# Reshaping a minibinder against a DUF1496 protein

The binder covers an exposed β-strand edge on its target, a DUF1496 domain-containing protein from Pseudomonadota, along with the neighbouring sheet and loops. The first strand of this 91-residue minibinder pairs with that edge, flanked by its first helix and second strand.

Target sequence: MSDIKVVDAADPAKKTSRRTGPIEDGATVITTEKEIACFWNDEEFASGDRVSSDGKTYECSTGQWVEV

Starting binder: SLKRMKAEMILYKMKDIVENEYPDEYALVAINTKNGVEVDIFDDNGEPVIIFVYRKGKIYYDSKSPDNPKHKEIFEKMRPLAEEIKKILNN

Structure prediction before any mutation:
Amino acid sequence: MSDIKVVDAADPAKKTSRRTGPIEDGATVITTEKEIACFWNDEEFASGDRVSSDGKTYECSTGQWVEV
Amino acid sequence: SLKRMKAEMILYKMKDIVENEYPDEYALVAINTKNGVEVDIFDDNGEPVIIFVYRKGKIYYDSKSPDNPKHKEIFEKMRPLAEEIKKILNN
């Protein structure tokens, strides 16, 4: 059972890390190896953590929410 | 394509700069697609530092804390590389 936290819609008065994706097929993704935390409405998440908002699921990767 | 491969080599150079010169300070994510290139640099707290995007022959920059001397330093290191990507992809 994946551990996906359901979160409220991003509040512009709060810190939410940048969302990106979904990444198209054939894209090259290049990342540094250091793990950077992600934020959603001021709450901190680790790389690999998943959240769900408005029917979309995001995974924290290198400080960004990547839609999965 | 050859253009995308050349741009990709520049992206690896950006990654190397972050890992070798700023190993404890910054992280980088770069995405190279047929439609464009996006590079995001983040600090240790996950705060965006620099975003640049190449799309349809143009490049856009967003420096989130331009008055911070550390952010200014890494932006100036990356800016020529980002312009090189634009030059490669516009040919």
């Amino acid at each position: 059972m994946s551990d996906i936290k359901v979160v409220d819609a991003a509040d512009p008065a709060k810190k939410t890390s940048r969302r990106t994706g979904p990444i198209e097929d054939g894209a090259t993704v290049i990342t540094t190896e250091k793990e950077i935390a992600c934020f959603w409405n001021d709450e901190e998440f680790a790389s690999g953590d998943r959240v769900s908002s408005d029917g979309k699921t995001y995974e924290c990767s290198t400080g960004q929410w990547v839609e999965v | 394509s050859l253009k995308r491969m050349k741009a990709e080599m520049i992206l690896y150079k950006m990654k190397d700069i972050v890992e070798n010169e700023y190993p404890d300070e910054y992280a980088l994510v770069a995405i190279n697609t047929k439609n464009g290139v996006e590079v995001d640099i983040f600090d240790d707290n996950g705060e965006p530092v620099i975003i640049f995007v190449y799309r349809k022959g143009k490049i856009y920059y967003d420096s989130k804390s331009p008055d911070n001397p550390k952010h200014k330093e890494i932006f100036e290191k990356m800016r020529p590389l980002a312009e090189e990507i634009k030059k490669i992809l516009n040919n």

All structures and changes in binding here come from computation, not measurement. Each variant is built on the parent sequence, the best design so far. Residues belong to the binder unless marked as the target's.

## 1. Positions 32 and 47

Would you expect isoleucine in place of Asn32 and aspartate in place of Glu47 to loosen the binder's hold? No, the predicted hold tightens, and both swaps are kept. Ile32 preserves the backbone hydrogen bond to target Thr28 and adds side-chain packing there, while Asp47 retains the salt bridge to target Lys15. Either swap could be responsible.

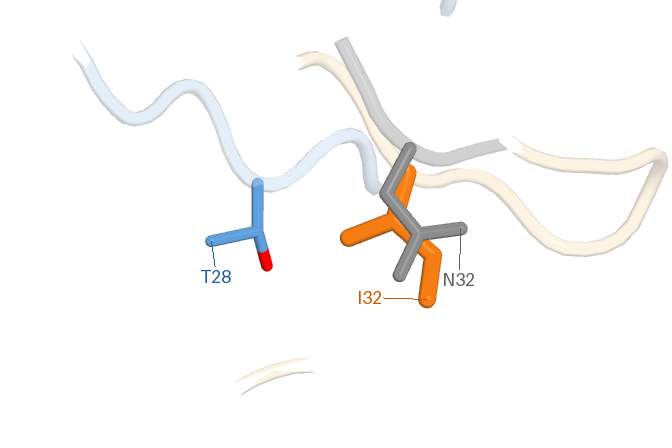
Isoleucine in place of Asn32 beside target Thr28, with the old side chain gray, the new orange and the target blue. Each close-up shows one of several predicted models, with close polar atoms joined by dashes; the description keeps to bonds found in a majority of the models.

## 2. Positions 4 and 28

Do glutamine in place of Arg4 and asparagine in place of Leu28 strengthen binding? No, predicted binding weakens. Asn28 keeps the backbone bonds to target Thr32, but the shorter Gln4 loses arginine's hydrogen bonds to target Gly26 and Thr28, which may contribute.

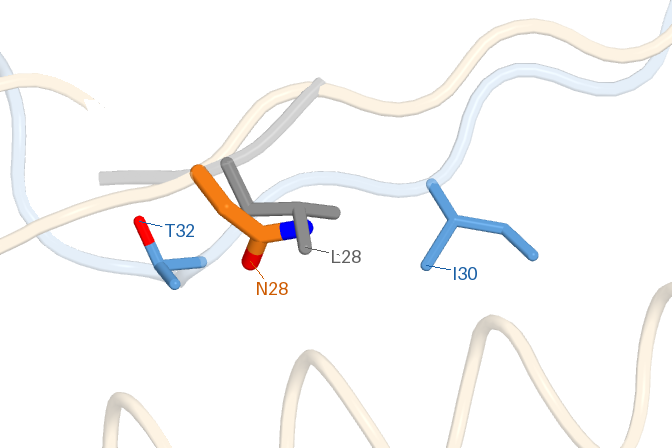
Asparagine in place of Leu28, near target Ile30 and Thr32.

## 3. Positions 29 and 42

What's the likely effect of phenylalanine in place of Val29 and serine in place of Phe42? A predicted gain, so both enter the parent sequence. Valine touched target Thr31 and Thr62; the new ring spans target Val29, Thr31, Gln64 and Val66. That coverage plausibly outweighs losing Phe42's contact with target Gln64.

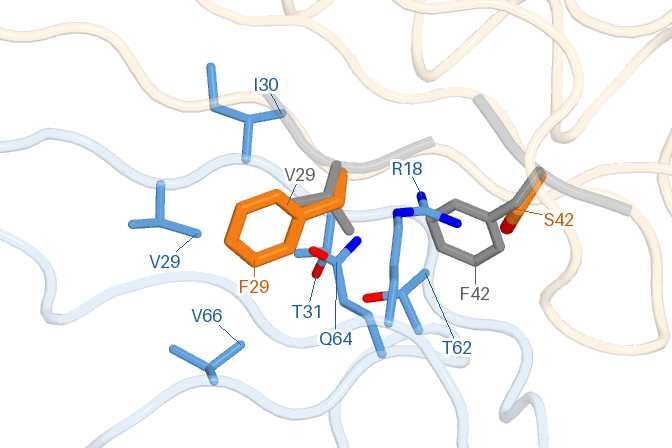
Phenylalanine at 29 and serine at 42, with target Val29, Thr31, Gln64 and Val66.

## 4. Position 79

Is lysine in place of Arg79 tolerated without loss of affinity? Yes, computed affinity is about the same, and the parent sequence stands. Neither side chain, on the second helix, makes lasting contact with the target.

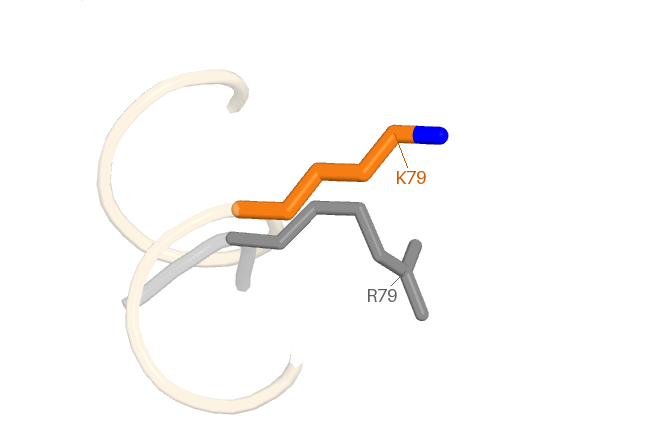
Lysine in place of Arg79, with no target residue nearby.

## 5. Position 42

With valine in place of Ser42, does the binder bind more or less avidly? More avidly, the prediction says, and valine stays. Serine only grazed the target, whereas valine's branched, nonpolar side chain rests against target Thr62, probably improving the second strand's fit.

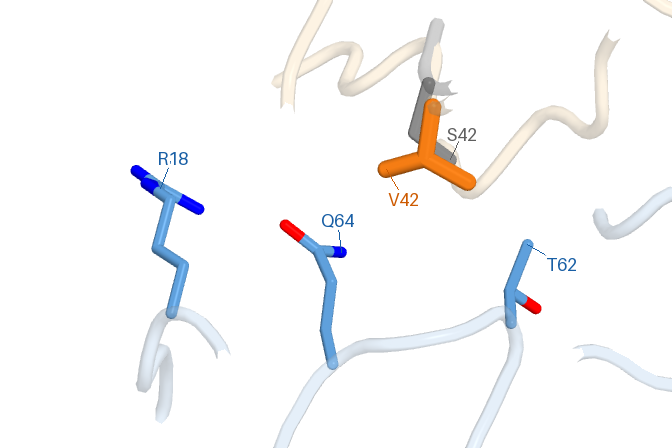
Valine in place of Ser42, near target Arg18, Thr62 and Gln64.

## 6. Positions 30, 31, 32 and 47

Would you expect asparagine, valine, phenylalanine and glutamine in place of Ala30, Ile31, Ile32 and Asp47, respectively, to loosen the hold? Yes, the modelled hold loosens. Strand pairing survives, but Val31 no longer reaches target Ala27 and Val29, Phe32 gives up packing against target Thr28, and neutral Gln47 loses the salt bridge to target Lys15.

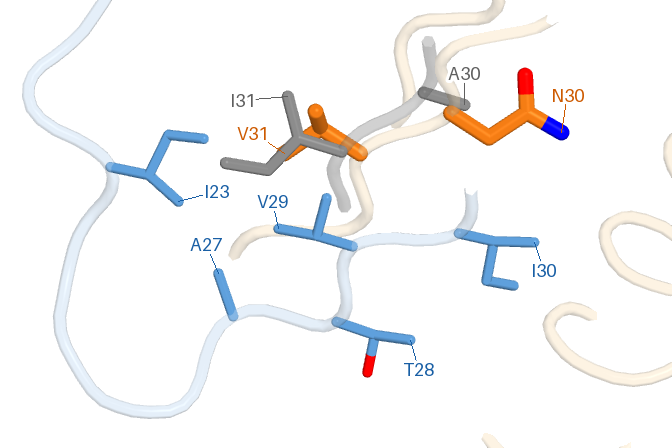
Valine at 31 and asparagine at 30, with target Ile23, Ala27, Val29 and Ile30.

## 7. Position 50

Does tyrosine in place of Ile50 strengthen the hold? No, predicted binding stays roughly where it was, and the swap is dropped. Neither residue at this third-strand position steadily engages the target.

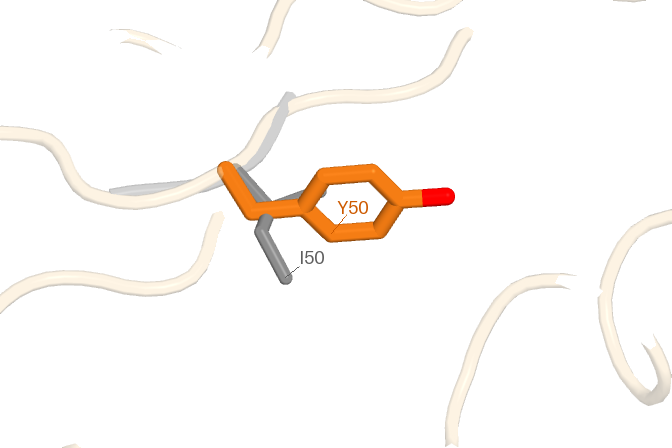
Tyrosine in place of Ile50, with no target residue in range.

## 8. Positions 27 and 91

What's the likely effect of glycine in place of Ala27 and glutamine in place of Asn91? No real change is predicted, and neither is kept. Glycine lacks the methyl group that met target Ile36, suggesting that this contact matters little. Position 91, the chain's end, has no stable target contact.

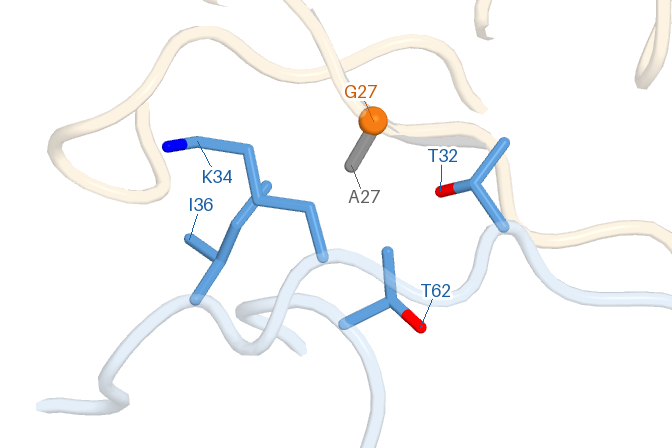
Glycine in place of Ala27, near target Thr32, Ile36 and Thr62.

## 9. Positions 6, 31, 32 and 40

Are leucine, glutamine, valine and serine in place of Lys6, Ile31, Ile32 and Asp40 tolerated? No, predicted affinity falls sharply. In the parent sequence, both isoleucines lie against the target and Asp40 pairs with target Arg18. This variant cannot be placed reliably on the target, so its contacts offer no explanation.

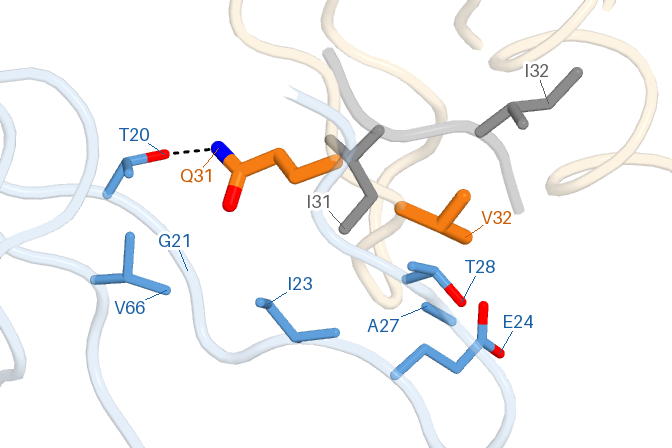
Glutamine at 31 and valine at 32, with target Ile23, Glu24, Ala27 and Thr28.

## 10. Positions 11, 15, 28 and 38

With alanine, tyrosine, isoleucine and glutamine in place of Leu11, Lys15, Leu28 and Glu38, is binding more or less avid? Less avid, by prediction. Ala11 hardly reaches target Ile30, Tyr15 loses contact with target Thr32, and Gln38 forfeits a salt bridge to target Arg18. Ile28 maintains strand pairing, so poorer helix packing and the lost charge pair are plausible causes.

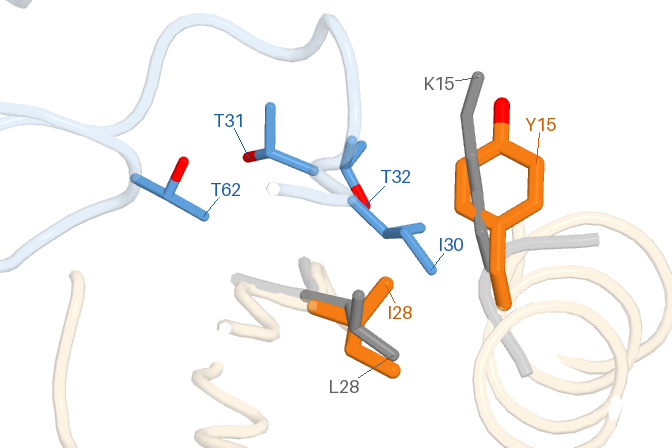
Isoleucine at 28 and tyrosine at 15, with target Ile30, Thr31 and Thr32.

## 11. Positions 11, 12, 31 and 42

Would you expect tryptophan, valine, alanine and glutamate in place of Leu11, Tyr12, Ile31 and Val42 to loosen the hold? No, the computed hold is about unchanged, and the parent sequence stands. Trp11 still covers target Ile30 as Val12 withdraws. Ala31 retains contact with target Ile23 and Val29, and position 42 trades target Thr62 for target Gln64. Gains and losses may cancel.

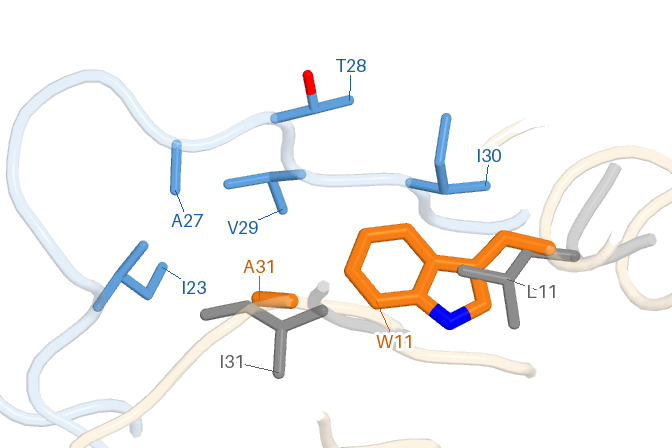
Alanine at 31 and tryptophan at 11, with target Ile23, Val29 and Ile30.

## 12. Positions 28, 49, 63 and 79

Do phenylalanine, isoleucine, glutamate and lysine in place of Leu28, Val49, Ser63 and Arg79 strengthen binding? No, modelled binding weakens. Of the four, only Phe28 steadily contacts the target. It gains packing against target Ile30, but Val18 and Val42 lose theirs against target Thr32 and Thr62, perhaps because the ring shifts the fit.

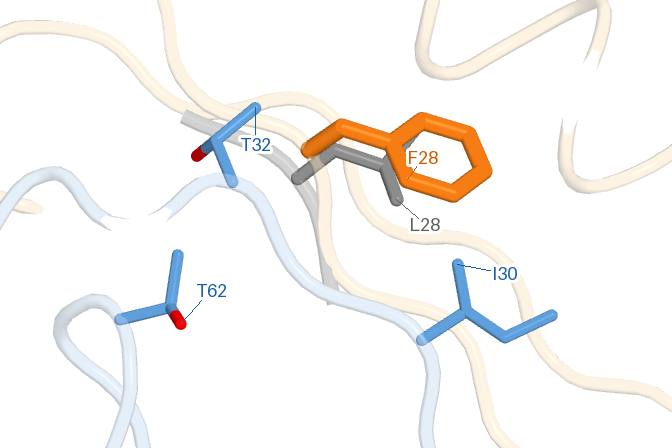
Phenylalanine in place of Leu28, near target Ile30, Thr32 and Thr62.

## 13. Position 47

What's the likely effect of glutamate in place of Asp47? A predicted loss. The charge is the same, yet the salt bridge to target Lys15 disappears. Glutamate made that bridge in the starting binder, so the preferred length seems to depend on the surrounding sequence.

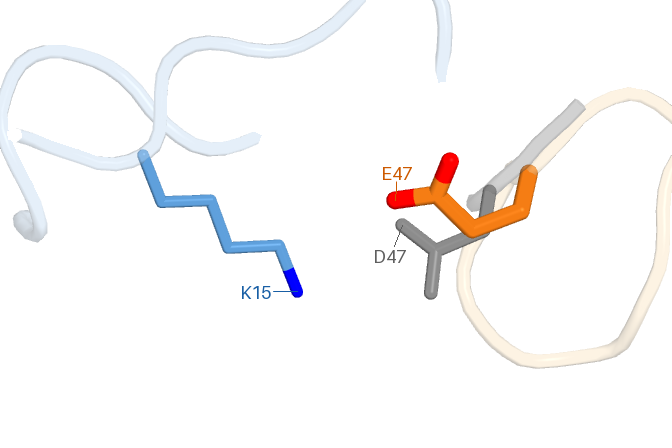
Glutamate in place of Asp47, near target Lys15.

## 14. Positions 31, 50, 52 and 59

Are glutamine in place of Ile31, tyrosines in place of Ile50 and Phe52, and arginine in place of Ile59 tolerated? Yes, predicted affinity even improves, and all four are kept. Gln31 still touches target Ile23 and exchanges isoleucine's other packing for hydrogen bonds to the backbone of target Pro22 and Glu24. The others make no lasting target contact, so glutamine is the likeliest contributor, though it is not tested alone and also appears in variant 9.

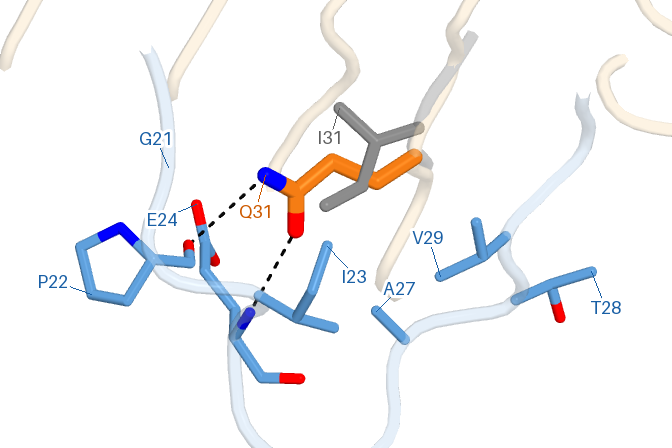
Glutamine in place of Ile31, near target Pro22, Ile23 and Glu24.

## 15. Position 40

With asparagine in place of Asp40, does the binder bind more or less avidly? Less avidly, in the model. The similarly sized amide keeps the hydrogen bond and packing with target Gln64 but loses the salt bridge to target Arg18, which points to the value of the charge.

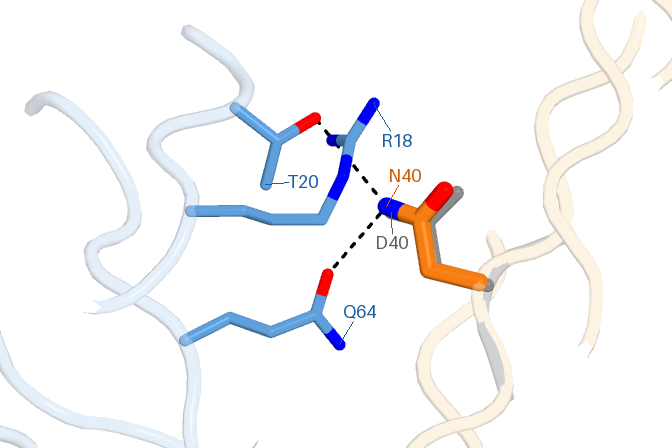
Asparagine in place of Asp40, near target Arg18, Thr20 and Gln64.

## 16. Position 29

Would you expect isoleucine in place of Phe29 to loosen the hold? Yes, the predicted hold loosens greatly. The ring now spans target Thr20, Ile23, Val29, Thr31, Thr62 and Val66, whereas isoleucine meets only target Thr31, Thr62 and Gln64. Being hydrophobic is apparently not enough without the ring's reach and shape.

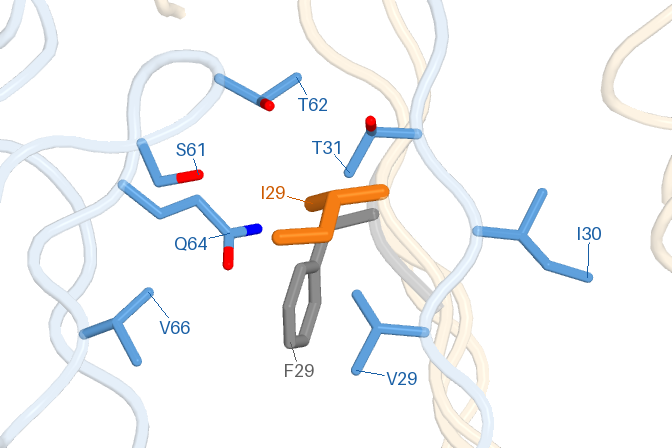
Isoleucine in place of Phe29, near target Val29, Thr31, Thr62, Gln64 and Val66.

## 17. Positions 40 and 42

Do asparagine in place of Asp40 and serine in place of Val42 strengthen the hold? No, computed binding weakens. Asn40 offers target Arg18 a hydrogen bond instead of a salt bridge, and both positions lose contact with target Gln64. The outcome agrees with variants 5 and 15.

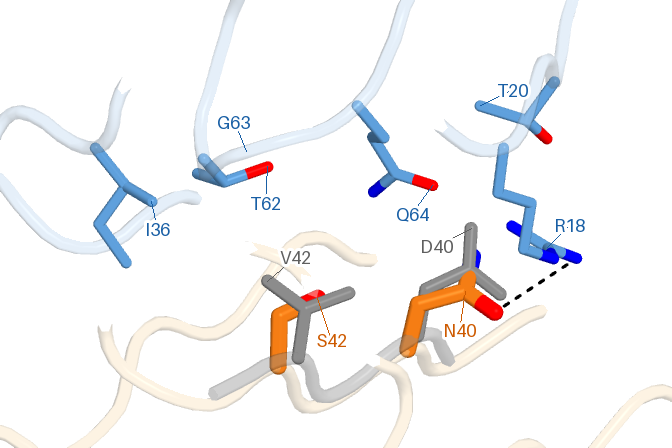
Asparagine at 40 and serine at 42, with target Arg18, Thr62 and Gln64.

## 18. Positions 11, 18, 29 and 38

What's the likely effect of alanine, asparagine, serine and aspartate in place of Leu11, Val18, Phe29 and Glu38? A predicted loss. Asn18 still meets target Thr32, but Ala11 only brushes target Ile30, Ser29 retains just target Thr62, and the shorter Asp38 loses the bridge to target Arg18. The contacts do not explain why this costs less than variant 16.

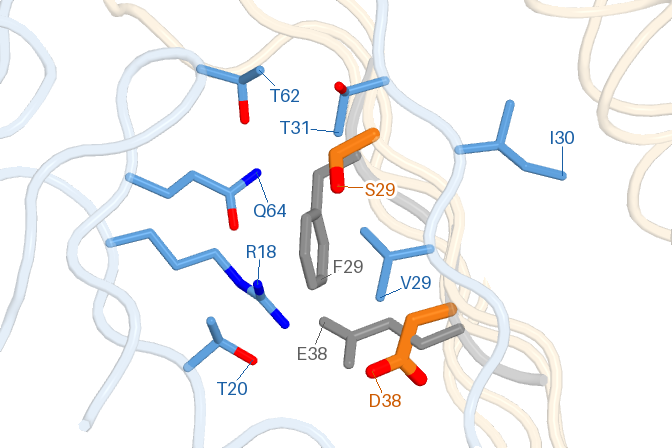
Serine at 29 and aspartate at 38, with target Arg18, Thr20, Val29 and Thr62.

## What this target wants

The best design is variant 14, which also carries the swaps from variants 1, 3 and 5 and is predicted to bind far better than the starting binder.

Final binder: SLKRMKAEMILYKMKDIVENEYPDEYALFAQITKNGVEVDIVDDNGDPVYIYVYRKGKRYYDSKSPDNPKHKEIFEKMRPLAEEIKKILNN

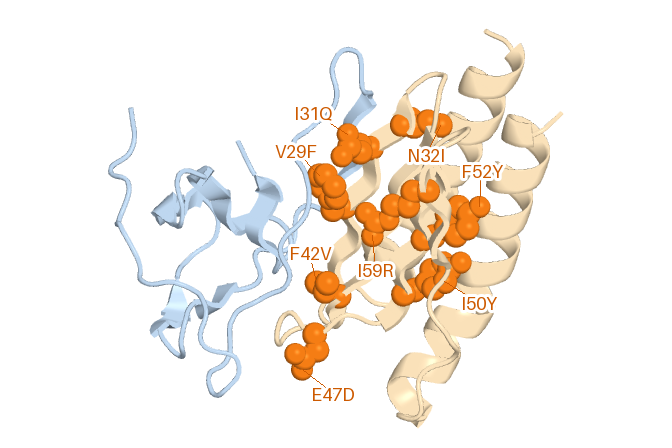
The final complex, with the target pale blue, the binder pale orange and side chains changed from the start as orange spheres.

The predictions favor a strand whose backbone at positions 28, 30 and 32 pairs with target Thr32, Ile30 and Thr28, beside a helix that covers target Ile30 with a large nonpolar residue at 11. They favor phenylalanine at 29 across the patch around target Ile23, Val29 and Val66, and valine over serine at 42. Among polar contacts, they favor Asp40 and probably Glu38 facing target Arg18, and probably Gln31 bonding to the target's loop backbone. Aspartate is preferred to glutamate at 47, although its salt bridge is absent from the final model.

The swaps to avoid are those that remove the ring at 29, neutralize position 40 or shrink position 42 to serine. Single swaps away from the interface bring no predicted gain.